Target, large ribosomal subunit protein bL21 from an unclassified Spirochaetota bacterium: MYAIVEIAGKQYKIEKDAKINVEKLDTGAEGTVVIDKILLYADGVDVLIGQPYLKNVNITAKVLDEVKGDKVRGIKFGKRKRHERTLGHRQTYSRILISELTVR

Starting binder, a nanobody (VHH): QVQLVESGGGLVQAGGSLRLSCAASGRTGGLLLEAWFRRAPGKEREFVAAIEPSNGRTYYTDSVKGRFTISRDHAKNTVSLQMNSLRPEDTAVYYCAAIVYGSGPNLADQSWGQGTRVTVSA

Predicted complex (target, then binder):
């Protein structure tokens, strides 16, 4: 079984107990996150489709850690380094564990 | 990215049949689900039928069970919807949709066709 969810404008296929990297979440420390934008749920018998989102599916995730995007190697100050990669273009991801995926 | 093109829509009398086709092109190797949705005038888009390419499992909304059949030609990446015993309430624009793996292991993308109109006259 799996679900398709929307997190921070991106869509993910998830399953119970999956560990995934998503766009940075606004979470409390060691928080549990409720995923409320659920587009689709499929269990092999039925498929439930949101219009646009399902309301009878419960999805909860635990925030495990953050994956920090860029390193600071060679990217110091330098107003003359416009020809290099843009500073501040660091993608931070939240690694989450899908702990609950149920239909009620 | 996957491109979807629907065909087969038209005008048909109640009790008649139509066969819709959806051709998929582009990066089709990661298809999770292919589906048909429809939007009737003044209504929101609703699910009609789906098929999982990996195992052939099919799904139908209750109002079309026994009348509509979804099938897939894996070699041609074409999904079809055979619509029998059509009713005026089946009048809608029908959309093909695909869910595929995106650029990451868990990223998913949705692709939609432009729709094909089906009109069922009383």
């Amino acid at each position: 079984m799996y679900a398709i969810v929307e997190i921070a404008g991106k869509q993910y296929k998830i399953e119970k107990d999956a560990k995934i990297n998503v766009e940075k979440l606004d979470t409390g420390a060691e928080g549990t996150v409720v995923i409320d934008k659920i587009l689709l749920y499929a269990d092999g018998v039925d498929v439930l489709i949101g219009q646009p989102y399902l309301k009878n599916v419960n999805i909860t995730a635990k925030v495990l850690d953050e994956v920090k995007g860029d390193k600071v190697r060679g990217i110091k100050f330098g107003k003359r380094k416009r020809h290099e990669r843009t500073l501040g273009h660091r993608q931070t991801y939240s690694r989450i564990l899908i702990s609950e995926l149920t239909v009620r | 990215q996957v491109q979807l093109v629907e065909s087969g829509g038209g005008l048909v009398q109640a009790g008649g049949s139509l066969r819709l086709s959806c051709a998929a092109s582009g990066r089709t190797g990661g298809l999770l689900l292919e589906a048909w949705f429809r939007r009737a005038p003044g209504k929101e888009r609703e699910f009609v039928a789906a098929i999982e390419p990996s195992n052939g499992r099919t799904y139908y909304t209750d109002s079309v069970k026994g009348r509509f059949t979804i099938s897939r030609d894996h070699a041609k990446n074409t999904v079809s919807l055979q619509m029998n015993s059509l009713r005026p309430e089946d009048t809608a624009v029908y959309y093909c949709a695909a869910i595929v793996y995106g650029s990451g292991p868990n990223l998913a993308d949705q692709s939609w066709g432009q729709g094909t109109r089906v009109t069922v006259s009383a």

Numbering runs sequentially along each chain, not by an antibody scheme. The site has two parts. The binder's CDR3 loop lies along the target strand from Lys10 to Lys13, pairing backbone to backbone and reaching target Ile4 and Ile20. CDR2 and the framework residues Phe37 and Phe47 cover the target's loop and strand from Gly44 to Ile49. All structures and binding effects here are computed, and none has been tested experimentally.

Q: Should the L33E+A108L+Q110H mutant be considered a downgrade from the starting design?

A: Yes, a predicted downgrade. Originally, binder Leu33 grazes target Tyr2 and Leu40, binder Ala108 sits against target Ile4, Gln11 and Tyr12, and binder Gln110 rests on target Gln11. The mutant cannot be placed reliably. A charge near hydrophobic residues or crowding at the strand could be responsible, but the replacements are not separated.

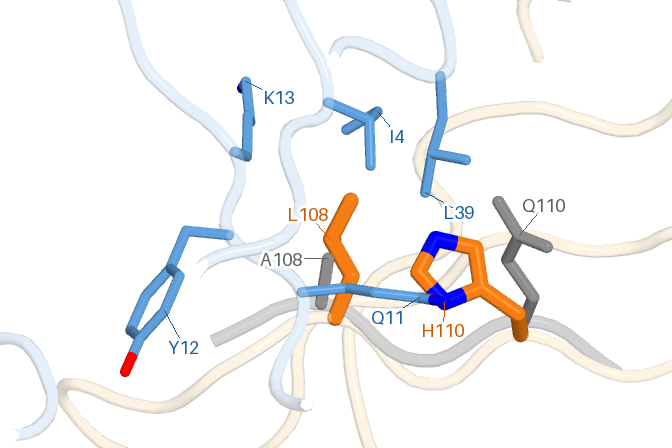
A108L and Q110H overlaid on the starting pose near target Ile4, Gln11 and Tyr12, with old side chains gray, new ones orange and target residues blue. These views use one predicted model apiece and draw its polar contacts as dashes; some don't hold up in repeat predictions, and the text doesn't count them.

Q: Suppose L107N were introduced into the binder. What would happen to its binding?

A: Little change is predicted, so the starting design stays. In CDR3, Leu107 lies against target Lys10 and Tyr12, whereas asparagine only brushes Lys10 and Gln11. Both backbone pairings with that strand disappear, as does binder Ile99's contact with target Ile4. Binder Phe37 and Arg45 pick up contacts with target Gln51, which may compensate.

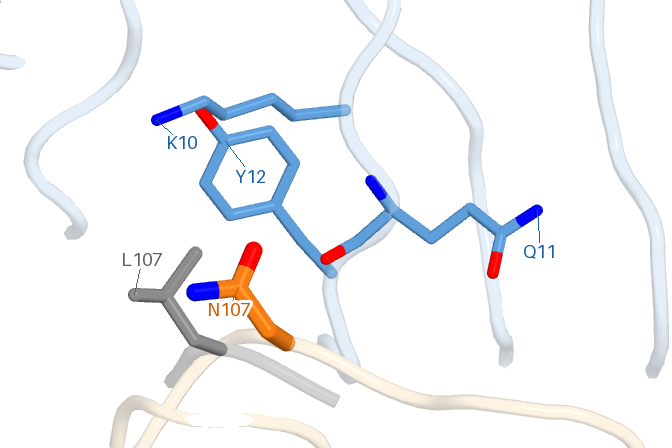
L107N beside target Lys10, Gln11 and Tyr12.

Q: Is the E52Y mutant expected to bind less well than the running best?

A: Yes, weaker binding is predicted. Glu52, in CDR2, makes only glancing contact with target Tyr2 and Ala42. Tyrosine leaves the binding mode uncertain, perhaps because a broad, rigid ring fits this spot poorly.

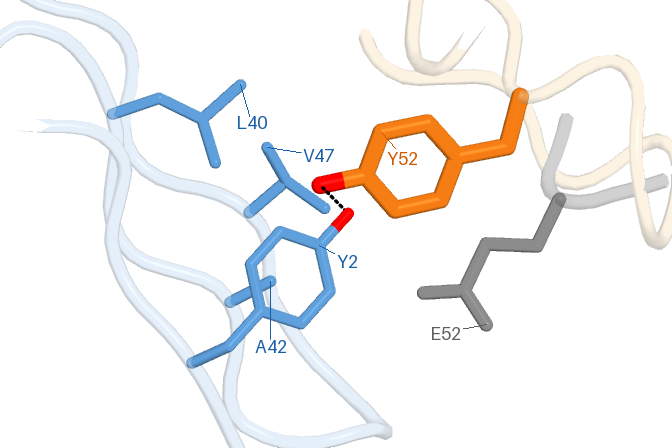
E52Y among target Tyr2, Leu40, Ala42 and Val47.

Q: Would Y59L+L107Y help or hurt the interaction with the target?

A: Hurt, by prediction. Tyr59 of CDR2 spreads across target Val45, Asp46 and Val47, while binder Leu107 meets target Lys10 and Tyr12. No dependable arrangement emerges for the mutant. Leucine may cover the target loop less well than a ring, though either replacement could be at fault.

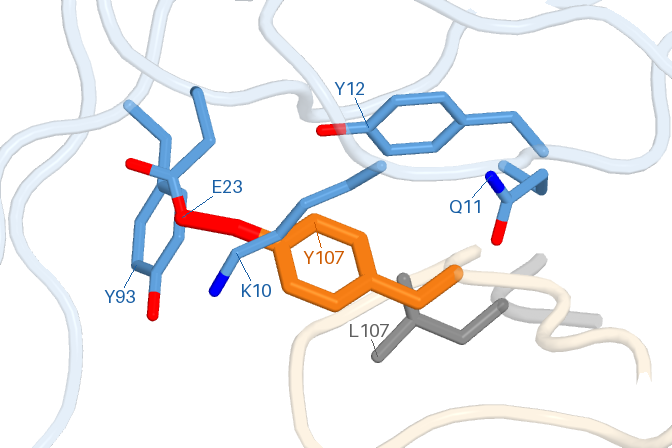
L107Y near target Lys10, Gln11 and Tyr12.

Q: Would L32Y+Y59F+I99T make the binder better?

A: Probably not; it is predicted to be worse. Leu32 of CDR1 touches target Lys13, Ile99 of CDR3 touches target Ile4, and binder Tyr59 covers target Val45 to Val47. The replacements add bulk at 32, remove a hydroxyl at 59 and reduce hydrophobic surface at 99. With no trustworthy model of the complex, the cause stays open.

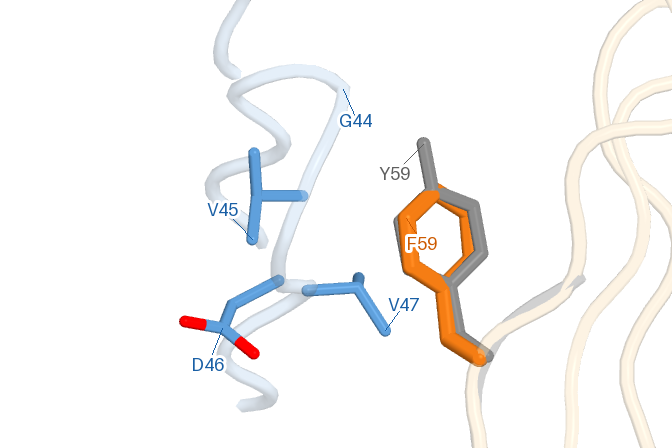
Y59F overlaid on the starting pose beside target Gly44 to Val47.

Q: Should L107H+A108T be considered a gain-of-binding mutant?

A: Yes, it shows a large predicted gain and becomes the running best. Binder His107 gives up leucine's contact with target Lys10 but stays against Tyr12 and hydrogen-bonds to it. Binder Thr108 keeps the backbone bond to target Gln11 and now leans on Lys13, instead of Ile4, Gln11 and Tyr12. Elsewhere, binder Glu52 gains a hydrogen bond to target Tyr2, and binder Gln110 draws away from target Gln11. Side chains that can both pack and hydrogen-bond seem to suit this polar strand, but neither replacement can take sole credit.

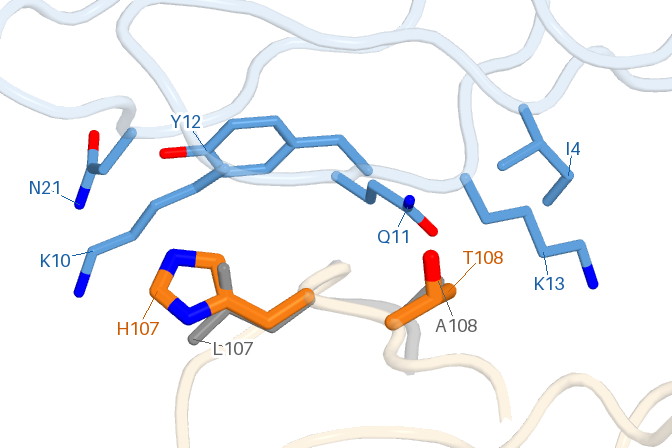
L107H and A108T along target Lys10 to Lys13.

Q: Is L33P+E52R a downgrade from the running best?

A: Yes, a steep one in the prediction. Binder Leu33 skims target Tyr2 and Leu40, and binder Glu52 hydrogen-bonds to that tyrosine. The mutant has no convincing placement. Proline could distort CDR1, while arginine reverses the charge at 52.

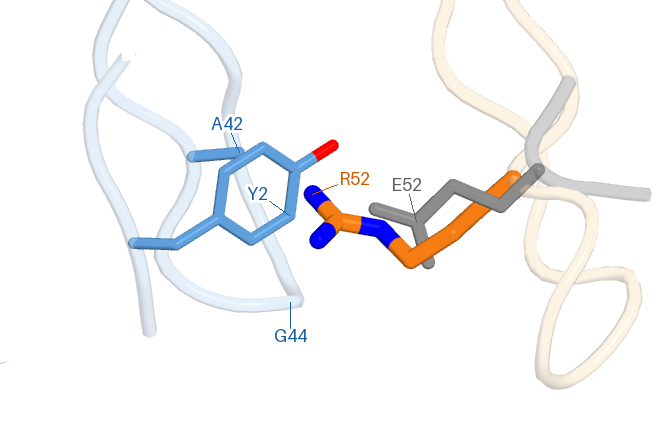
E52R overlaid on the earlier pose near target Tyr2, Ala42 and Gly44.

Q: Suppose E52R alone were introduced. What would happen to binding?

A: It is expected to weaken greatly. Arginine's side chain cannot accept a hydrogen bond from target Tyr2 as glutamate's can, which may be why no reliable complex appears. In this background, the loss does not require proline at binder position 33.

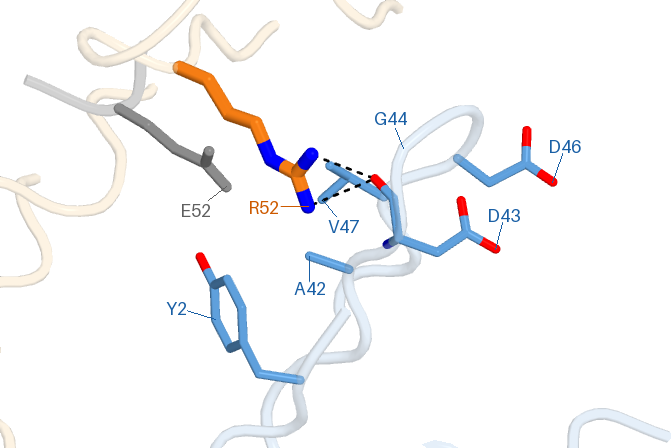
E52R with target Tyr2, Ala42, Asp43 and Val47.

Q: Is weaker binding expected from E52W?

A: Yes, much weaker binding is predicted, and the binder's position becomes uncertain. Tryptophan replaces the carboxylate that bonds to target Tyr2 with a bulky double ring. Together with the tyrosine mutant, this suggests that large aromatics are unwelcome here.

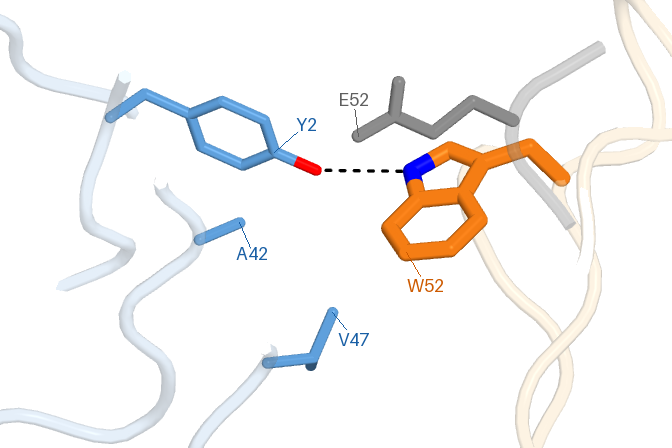
E52W beside target Tyr2, Ala42 and Val47.

Q: Would E52W+N106Q+T108I help or hurt?

A: It is predicted to hurt badly. Binder Asn106 and Thr108 pair with the backbone of target Lys13 and Gln11, respectively, and Asn106 also touches target Ile20. The mutant's contacts cannot be established. Since E52W is already very damaging alone, this says little about the other two replacements.

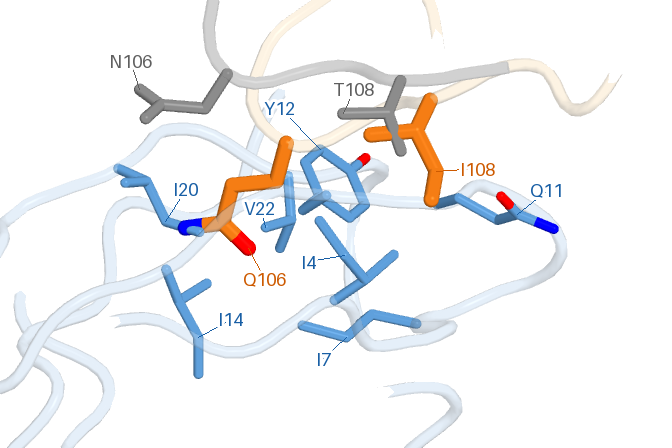
N106Q and T108I overlaid on the earlier pose near target Ile4, Gln11, Tyr12 and Ile20.

Q: Would Y59F+T108L make the binder better?

A: Probably not; it looks far worse in the model, with no settled binding mode. Binder Tyr59 lies over target Gly44 to Val47, and binder Thr108 meets target Gln11 and Lys13. Each replacement removes a hydroxyl, and leucine also adds bulk beside the paired backbones. Either change could matter.

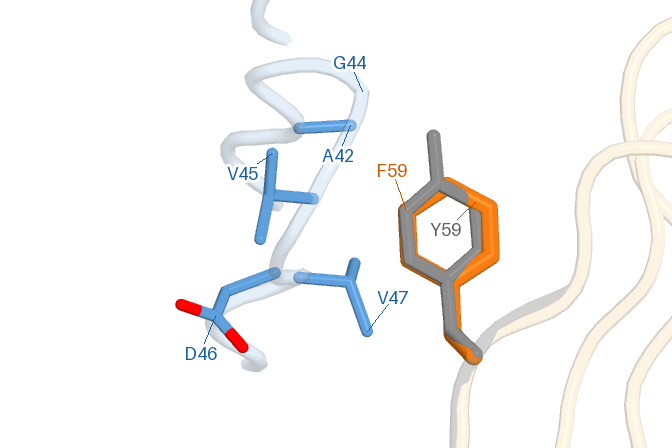
Y59F overlaid on the earlier pose near target Ala42 and Gly44 to Val47.

Q: Should H107R be considered a gain-of-binding mutant?

A: Yes, it is predicted to gain binding and is carried forward. Binder Arg107 loses histidine's hydrogen bond to target Tyr12, but lies against both Lys10 and Tyr12 and bonds to the backbone of Gln11. Its long aliphatic stem and hydrogen-bonding capacity apparently outweigh the cost of placing a positive charge near target Lys10.

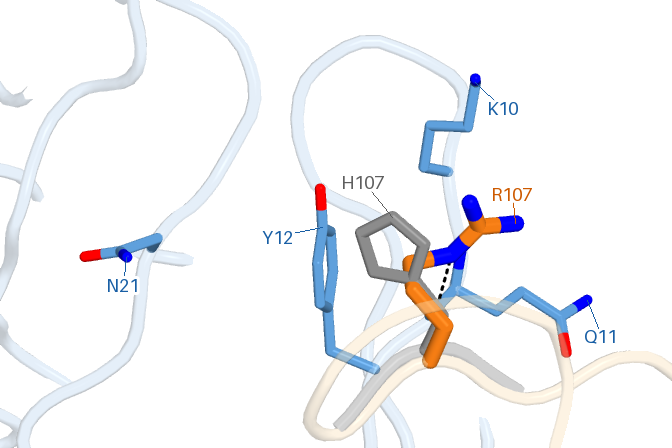
H107R with target Lys10, Gln11, Tyr12 and Asn21.

Q: Should I99Y count as a downgrade from the running best?

A: Yes, a computed downgrade. Binder Ile99 contacts target Ile4. Tyrosine keeps that contact and reaches target Leu40, while binder Leu32 also comes to rest on Ile4. These added contacts do not explain the loss.

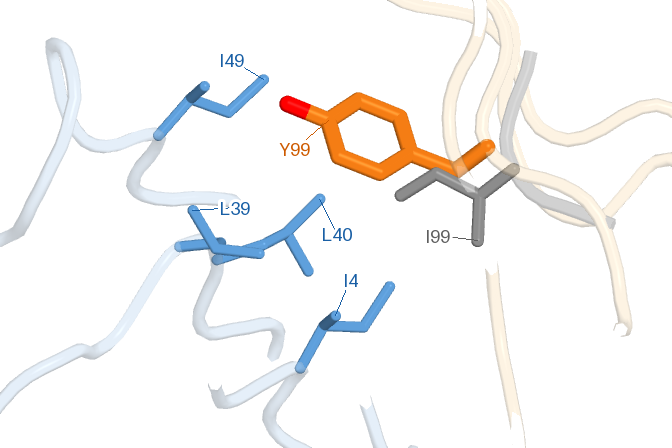
I99Y among target Ile4, Leu39, Leu40 and Ile49.

Q: Suppose L32V+T108N were introduced. What would happen to binding?

A: A sharp weakening is predicted. In the running best, binder Leu32 spans target Tyr2 and Lys13, and binder Thr108 engages target Gln11 and Lys13. The mutant cannot be positioned with confidence. Valine may be too short, or asparagine, though polar, may lack the shape that threonine provides.

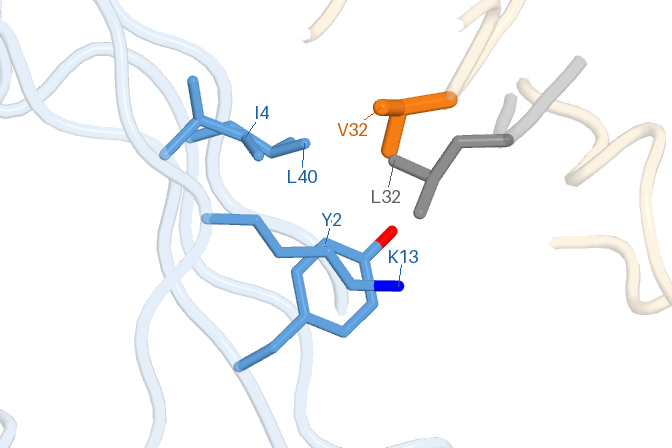
L32V near target Tyr2, Ile4, Lys13 and Leu40.

Q: Would Y59M+I99M be expected to bind less well than the running best?

A: Yes, far weaker binding is predicted. Binder Met59 retains target Gly44 and Val47 but loses tyrosine's contacts with Val45 and Asp46. Binder Met99 still meets target Ile4. The whole binder shifts, and its Leu32 leaves target Tyr2. Thinner coverage of the loop is a plausible cause, although I99M may contribute.

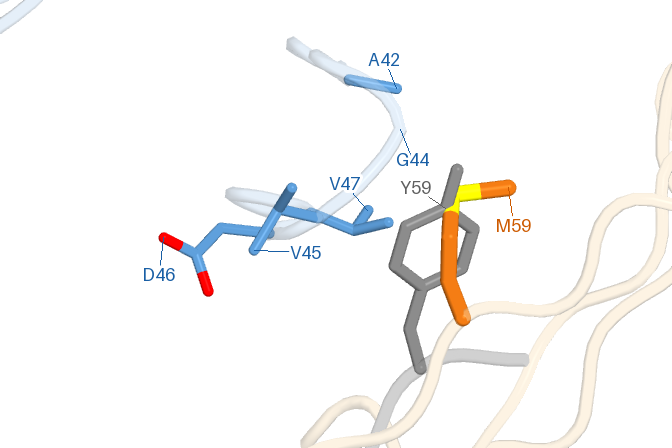
Y59M beside target Ala42 and Gly44 to Val47.

Q: Would E52R+D109E+Q110T help or hurt the interaction?

A: Help, by prediction, and all three replacements join the running best. Binder Arg52 trades the bond to target Tyr2 for one to the backbone of Asp43, and rests on Val47. Binder Thr110 hydrogen-bonds to target Gln11, which glutamine only grazed, while position 109 remains marginal. Binder Leu33 settles onto target Leu40, and binder Phe47 leaves target Val47 and engages Gln51. Binder Leu32 loses its contacts with target Tyr2 and Lys13.

E52R alone is strongly unfavorable in the earlier His107 background, so its effect appears to depend on Arg107, the replacements at 109 and 110, or both.

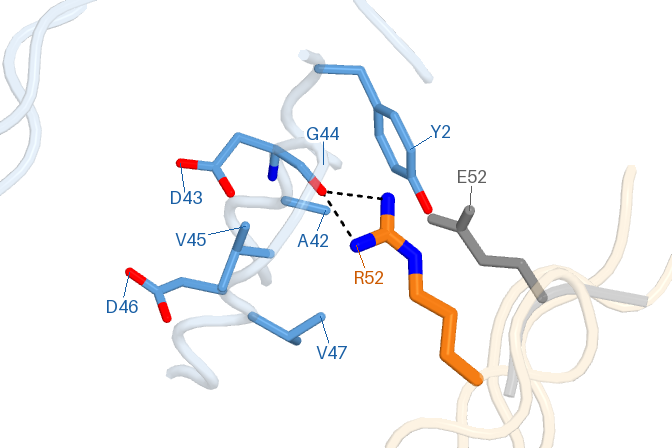
E52R with target Tyr2 and Ala42 to Val47.

Q: Would L33V+T108V make the binder better?

A: Probably not; its modeled binding is worse. Binder Val33 keeps the contact with target Leu40. Binder Val108 preserves the backbone pairing and touches target Ile4, Gln11, Tyr12 and Lys13, but loses threonine's additional hydrogen bond to Gln11. Binder Arg57, Asn106 and Thr110 gain hydrogen bonds without making up the difference. Valine closely matches threonine in shape, so the missing hydroxyl is a suspect, but L33V cannot be excluded.

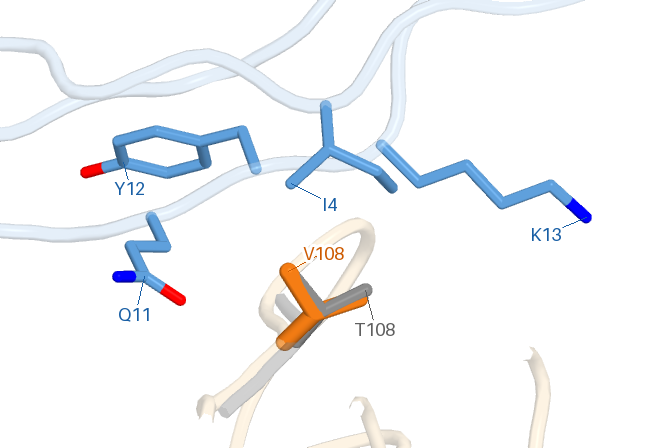
T108V against target Ile4, Gln11, Tyr12 and Lys13.

The best design overall carries E52R+L107R+A108T+D109E+Q110T. Its interface is modeled with confidence, and its predicted binding is far better than the starting design's.

Final sequence: QVQLVESGGGLVQAGGSLRLSCAASGRTGGLLLEAWFRRAPGKEREFVAAIRPSNGRTYYTDSVKGRFTISRDHAKNTVSLQMNSLRPEDTAVYYCAAIVYGSGPNRTETSWGQGTRVTVSA

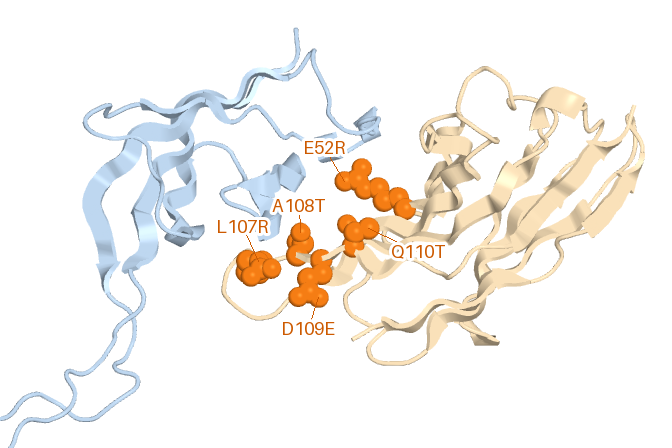
The whole final complex, with the target pale blue, the binder pale orange and side chains that differ from the start as orange spheres.

Along the target strand from Lys10 to Lys13, the predictions favor backbone pairing through binder positions 106 and 108, supported by side chains that both pack and hydrogen-bond. Arginine at 107 has the clearest evidence, since it improves on histidine as a single replacement. Threonines at 108 and 110 both bond to target Gln11, although neither is tested alone, and binder Tyr101 holds target Lys13.

Across target Asp43 to Gln51, the predictions favor keeping binder Tyr59, which covers target Asp46 and Val47 and bonds to the backbone of Val45. Binder Phe47 and Leu33 supply hydrophobic contact with target Ile49 and nearby Leu40, respectively. Binder position 52 suits a flexible hydrogen-bonding side chain: glutamate, or arginine when accompanied by the final CDR3.

The predictions disfavor large aromatics at binder position 52 and tyrosine at 99. Every mutant that replaces binder Tyr59 or Thr108 also fares worse, though always alongside other replacements. Extra contacts alone do not ensure better predicted binding, and a replacement needs to be judged in the sequence that will carry it.